# A nanobody against an archaeal RelE/ParE toxin

The target is an archaeal toxin of the RelE/ParE family, part of a type II toxin-antitoxin system. Its binding site combines an exposed strand near the N-terminus, which offers backbone hydrogen bonds, with neighbouring helices that mix hydrophobic and charged side chains.

Target sequence: MNYEVHLSSNAYSFLKRLEKGYRTRIIGKLEMLSREPYMKDVKKIAGRKESLFRVRVGPYRILYEVLEEKKVILVIKIDKRSRVYR

Starting nanobody, 123 residues: QVQLQESGGGLVQAGGSLRLTCALSERTFIPIALGWFRQPPGKEREFVASLDVVLGTTHYTDSVKGRFTISRDNAENTLYLQMNSLKTEDTAVYYCAAGSFSYGRSPGAWAYWGQGTQVTVSS

Predicted structure:
């Protein structure tokens, strides 16, 4: 069963500003996450939420939360990895 | 939770036009796939059109290609279906739907639904 993927306004706006190539790659990664939210290249983010994760696409990282009971992935933020750690 | 509300249905003469509107109530998170389905009298709900919110890719069932246009207003969080050159066979209850990465033409692949709006095309 696939997870439903929802975008925050911030993530949506960031995707709109990206060049078409990376936009397409990030959407493809989200589709993979909808089938496997805990795939090998995902990291759980320590310290804030039990269900908070991140995954890479080139220079970008996707920050997302998994609501397991509702089978929903909430995409919170997409940004370059250097800004995610600020 | 995502809530959908259709409007704009009604009675129209064959060859005419209607524009259906679907208001999405959820403001916190945006679904990636939006679509329109219809249920003709005595038939099962069938796929009409879909839109990928990020990529802008659209799909249409063959019987409506060139006559119907799916579109979205980002600022108003509103989905549209512009229906031109209407035919009596377009008579149906029209539903808007939302989901993720569902490229399936099956209603079962879509998570969220409106209540429907009646479109009746008279000859």

Numbering is sequential along each chain and follows no antibody scheme. All structures and binding effects here are computed predictions, not experimental findings.

The nanobody begins with CDR1 along the target strand, CDR2 against target Y12, L15, R23 and I27, and CDR3 spanning the strand and the helix around target E31. Each variant is built on the running best, initially this starting design, and compared with it. Changes are always in the binder.

## CDR2 on the helices, CDR1 on the strand

The complex bearing V54L is predicted to be looser than with the running best. Binder V54, in CDR2, nestles among target Y12, L15, R23 and I27. Leucine reaches target L7 but loses R23, while binder F101 gains target I27. The longer side chain probably fits this hollow less well, despite being hydrophobic.

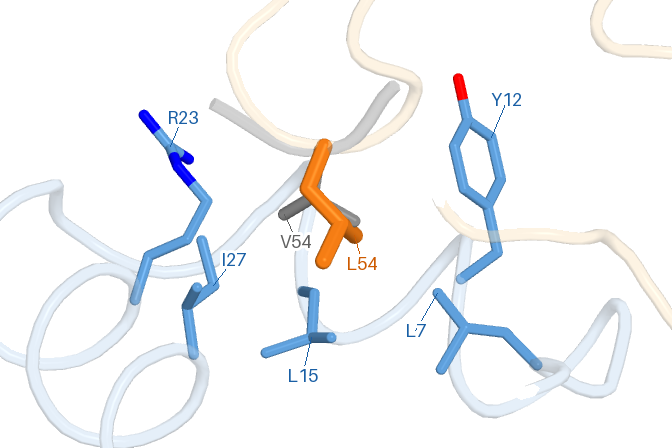
V54L among target L7, Y12, L15, R23 and I27, with the old side chain gray, the new one orange and target residues blue. Only one of the repeated predictions is pictured each time, with dashes for its possible hydrogen bonds; the discussion ignores those that don't recur across predictions.

My prediction is that F29L with L55V weakens binding. In CDR1, the F29 ring covers target H6, L7, S8 and L74, whereas leucine keeps only H6 and L74. In CDR2, valine at 55 retains target R23 but falls short of I27. Binder I30 gains packing against target L7, apparently too little compensation; either change could be responsible.

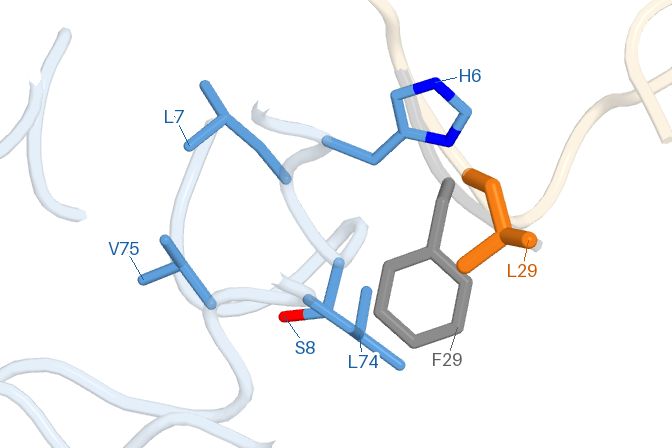
F29L beside target H6, L7, S8 and L74.

Set against the running best, the V54T variant is predicted to bind far worse. No reliable pose emerges, so its contacts are unknown. Threonine has nearly the shape of valine but replaces a methyl with a hydroxyl, which suggests a cost for burying a polar group beside target L15 and I27.

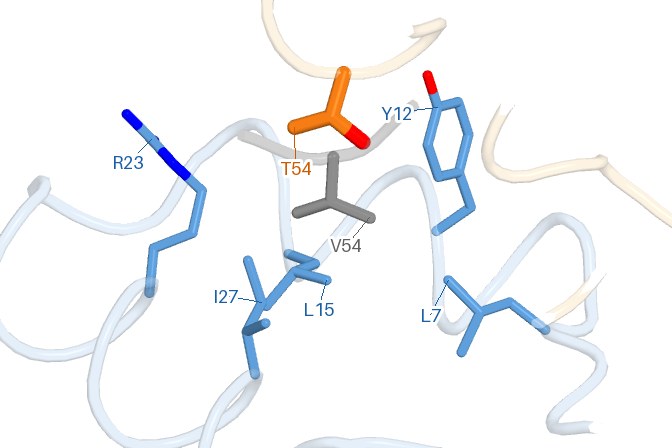
V54T among target Y12, L15, R23 and I27.

## CDR3 and its neighbouring loops

D52Y with A111L is predicted to be detrimental to binding. Tyrosine at CDR2 position 52 rests on target I27, which aspartate only grazes, and leucine at CDR3 position 111 keeps alanine's contact with target E4. However, hydrogen bonds from binder S100 to target E4 and from binder Y112 to target H6 disappear. The added bulk may disturb the polar grip on the strand.

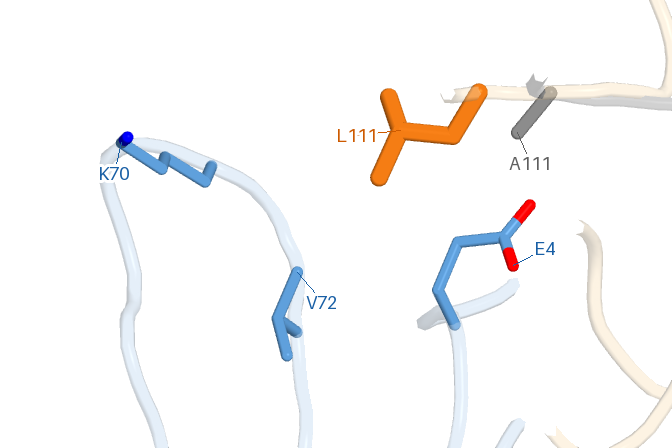
A111L near target E4, K70 and V72.

Together, F29V, I30Q and L55G are expected to lower affinity greatly. Glutamine at 30 preserves the backbone hydrogen bond to target L7 and the contact with target Y12. Valine at 29 loses target L7 and S8, glycine at 55 scarcely reaches target R23, and both binder 54 and 55 lose target I27. Thinner packing in two loops at once is a plausible cause.

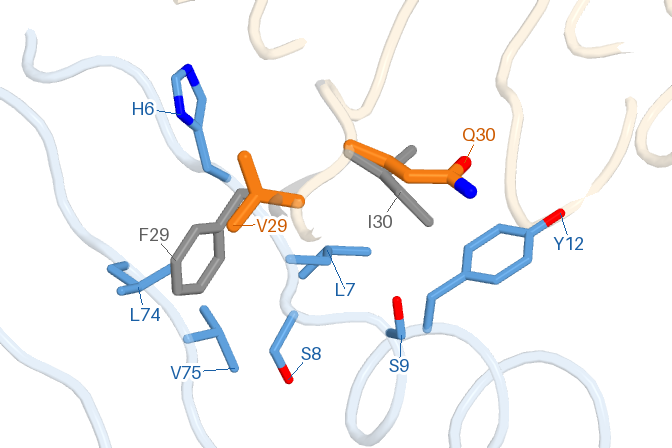
F29V and I30Q beside target H6, L7, S8, Y12 and L74.

When F29L, I30Q and F101G are introduced, predicted binding is severely weakened. The complex cannot be modelled with confidence. Binder F101, in CDR3, normally lies against target V5, L30, E31 and S34. Glycine removes that ring and may loosen the loop, although its effect cannot be separated from the CDR1 changes.

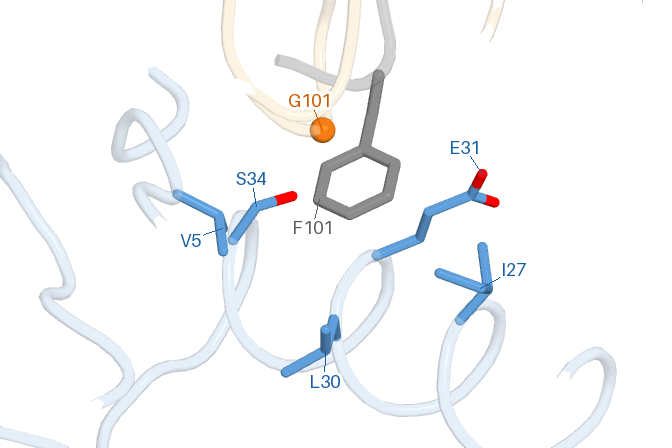
F101G with target V5, L30, E31 and S34.

The modelled complex bearing A111P is likely looser than with the running best. Proline touches target E4 as alanine does, and binder F101 gains target I27. These contacts do not explain the decline.

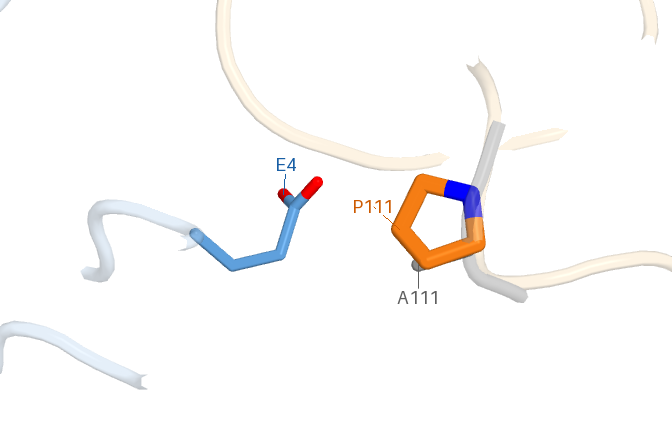
A111P beside target E4.

I expect F29L, V53L and G99L together to weaken binding sharply. The variant has no dependable pose. Beforehand, binder F29 covers the strand, V53 leans on target Y12, and G99 in CDR3 just brushes target E4. Leucine at 53 or 99 may crowd its surroundings, but no single change is isolated.

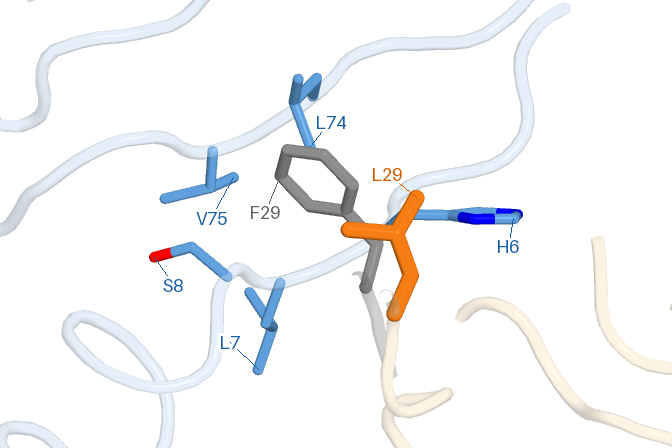
F29L with target H6, L7, S8 and L74.

## Around target L7 and Y12

The I32P variant is judged about equivalent to the running best in predicted binding, and is not kept. Proline at this CDR1 position largely withdraws from target V5 and L7. Binder V54 and L55 lose target I27, and binder S100 loses its backbone hydrogen bond to target E4. Meanwhile binder F29 gains target V75 and I76, and binder F101 gains target I27, so the gains may offset the losses.

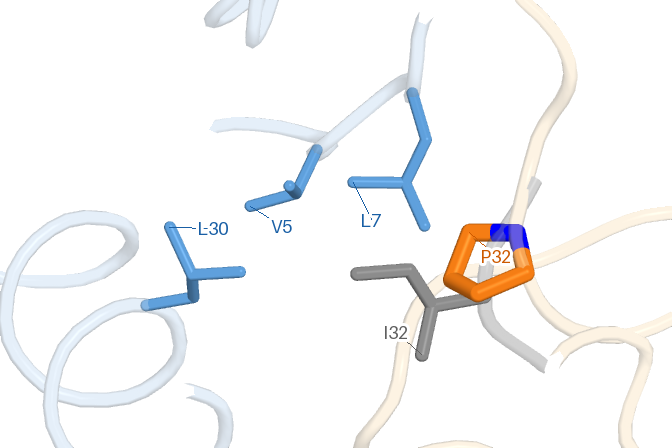
I32P beside target V5, L7 and L30.

V53I is predicted to be beneficial for binding and becomes the running best. Both valine and isoleucine lie against target Y12. The extra carbon may cover the aromatic ring more fully, but the unchanged contacts offer no firm explanation.

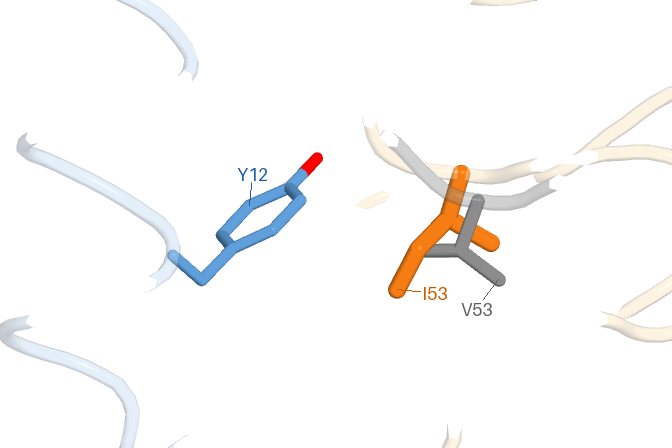
V53I beside target Y12.

The combination of F29Q, I53V and G56D is expected to raise affinity, and is carried forward. Glutamine at 29 gives up target L7 and S8, keeps H6 and L74, and adds a hydrogen bond to H6. In CDR2, where G56 has no steady partner, aspartate forms salt bridges with target K16 and R23. The restored V53 stays on target Y12, and binder N74 gains packing there too. Backbone hydrogen bonds appear from binder R27, V53 and V54 to target S9, K16 and R23, respectively. Charge complementarity is an attractive explanation, though the improvement belongs to the set.

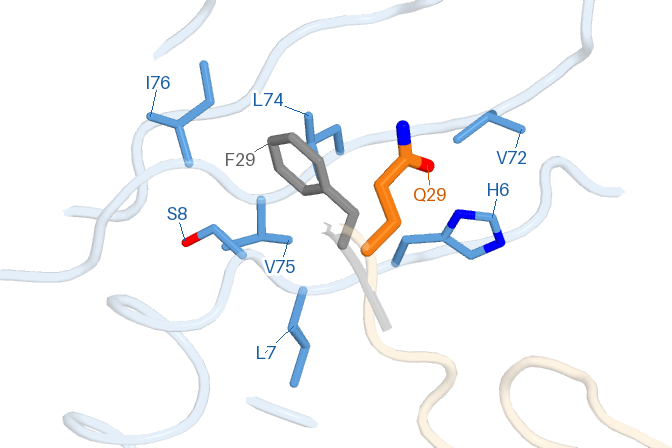
F29Q among target H6, L7, S8 and L74.

## The CDR2 tip and the CDR3 strand contacts

When I30L, V54I and G99F enter the running best, computed binding is greatly weakened. No trustworthy pose remains to inspect. Before the changes, binder I30 touches target L7 and Y12, V54 fits against target L15, R23 and I27, and G99 sits close to target E4. Altered branching at 30 or extra volume at 54 and 99 could spoil that fit.

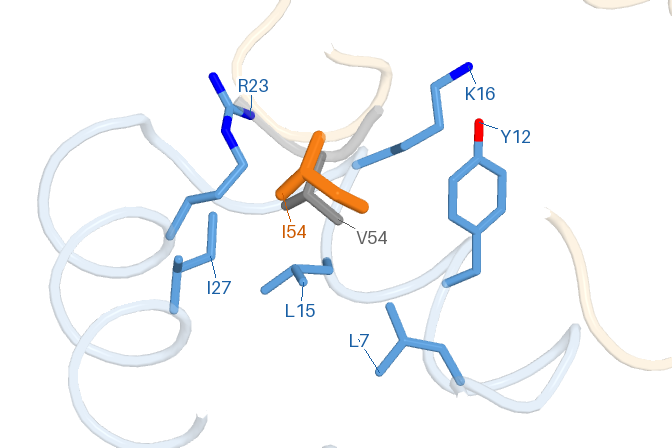
V54I among target Y12, L15, K16, R23 and I27.

The complex bearing V54Y and Y112E is predicted to be far looser, and its geometry is uncertain. Tyrosine is probably too large for the hollow that V54 occupies. Glutamate at CDR3 position 112 removes a side chain that both packs against and hydrogen-bonds to target H6. Either change might account for the result.

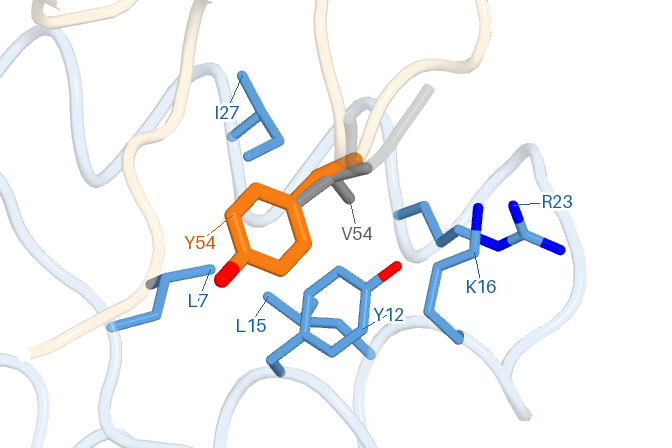
V54Y laid onto the earlier design's pose, with target Y12, L15, R23 and I27.

My expectation is that L55D weakens binding. Leucine lies against target R23 and I27, whereas aspartate hardly meets R23 and forms no salt bridge. Binder V54 also loses target I27 and its backbone hydrogen bond to R23, and binder N74 loses its packing on target Y12. Position 55 seems to need nonpolar reach, even beside an arginine.

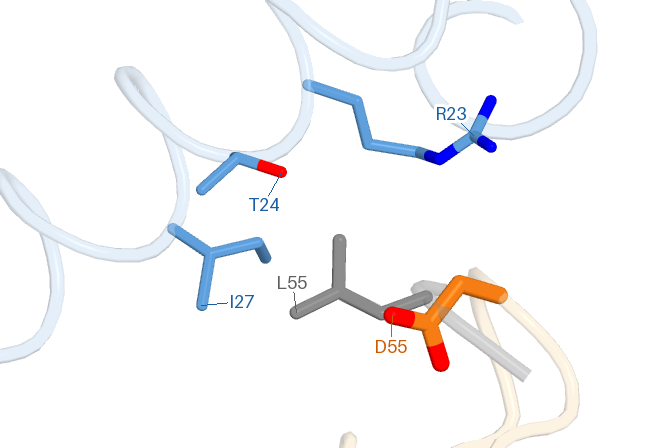
L55D beside target R23, T24 and I27.

The variant with V53L and S100L is judged far worse in predicted binding. It yields no reliable pose. In the running best, binder S100 in CDR3 hydrogen-bonds to target E4 and the backbone of V5; leucine is bulkier and lacks the hydroxyl. Leucine at 53 also alters the shape presented to target Y12, so the cause remains unresolved.

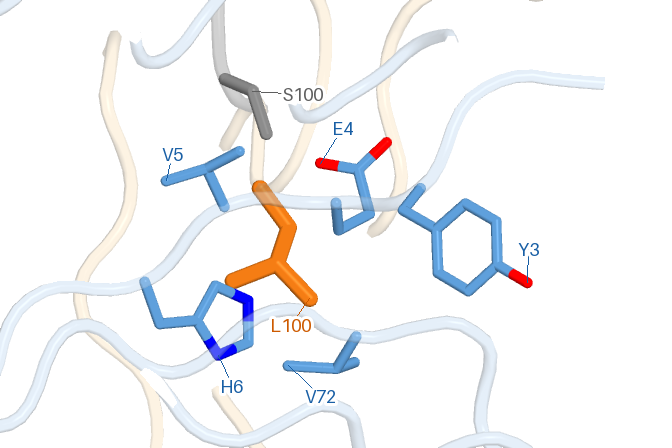
S100L laid onto the earlier design's pose, with target Y3, E4, V5 and H6.

## The flanks of CDR1

T28R with I32L is predicted to be beneficial for binding, and both changes are kept. Like threonine, arginine at 28 only skims target L7, S8 and S9, though it also brushes L74. Leucine at 32 retains target V5 and L7 but loses I27. Binder Q29 loses target L74, and binder F101 loses target V5 and L30. These contacts, mostly losses, do not explain the improvement.

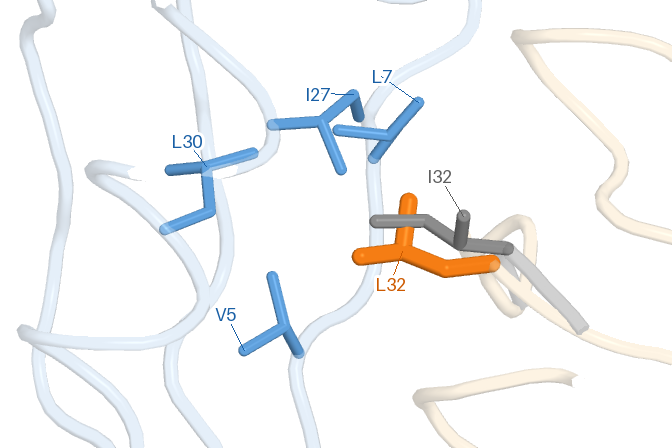
I32L beside target V5, L7, I27 and L30.

## The assembled interface

This last variant is the overall best. It carries T28R, F29Q, I32L and G56D, has a confidently modelled interface, and is predicted to bind far better than the starting design.

Final sequence: QVQLQESGGGLVQAGGSLRLTCALSERRQIPLALGWFRQPPGKEREFVASLDVVLDTTHYTDSVKGRFTISRDNAENTLYLQMNSLKTEDTAVYYCAAGSFSYGRSPGAWAYWGQGTQVTVSS

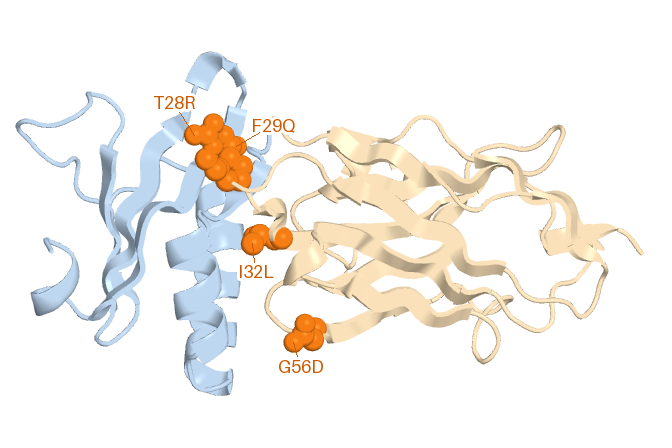
The whole final complex, target pale blue and binder pale orange, with side chains that differ from the start as orange spheres.

Along the strand, the predictions favor hydrogen bonds flanked by aliphatic packing. Binder I30 pairs its backbone with target L7, the small polar S100 engages target E4 and V5, and binder Q29 and Y112 both bond to target H6. Binder L32 covers target V5 and L7. In the final model, binder F101 and Y103 add aromatic surface at target E31.

Under CDR2, the predictions favor a branched valine or isoleucine at binder 53 against target Y12, a compact nonpolar valine at 54, and leucine at 55 to reach target I27. An acidic side chain fits at binder 56, where it retains a salt bridge to target K16. Support for D56 comes only together with Q29, and for L32 only together with R28.

The predictions argue against enlarging position 54 or making it polar, placing an acid at 55, and putting proline at 111. With less certainty, because the changes come in combinations, they also disfavor shortening 55, leucine at 53, bulk at 99 or 100, and removing the aromatic rings at 101 and 112.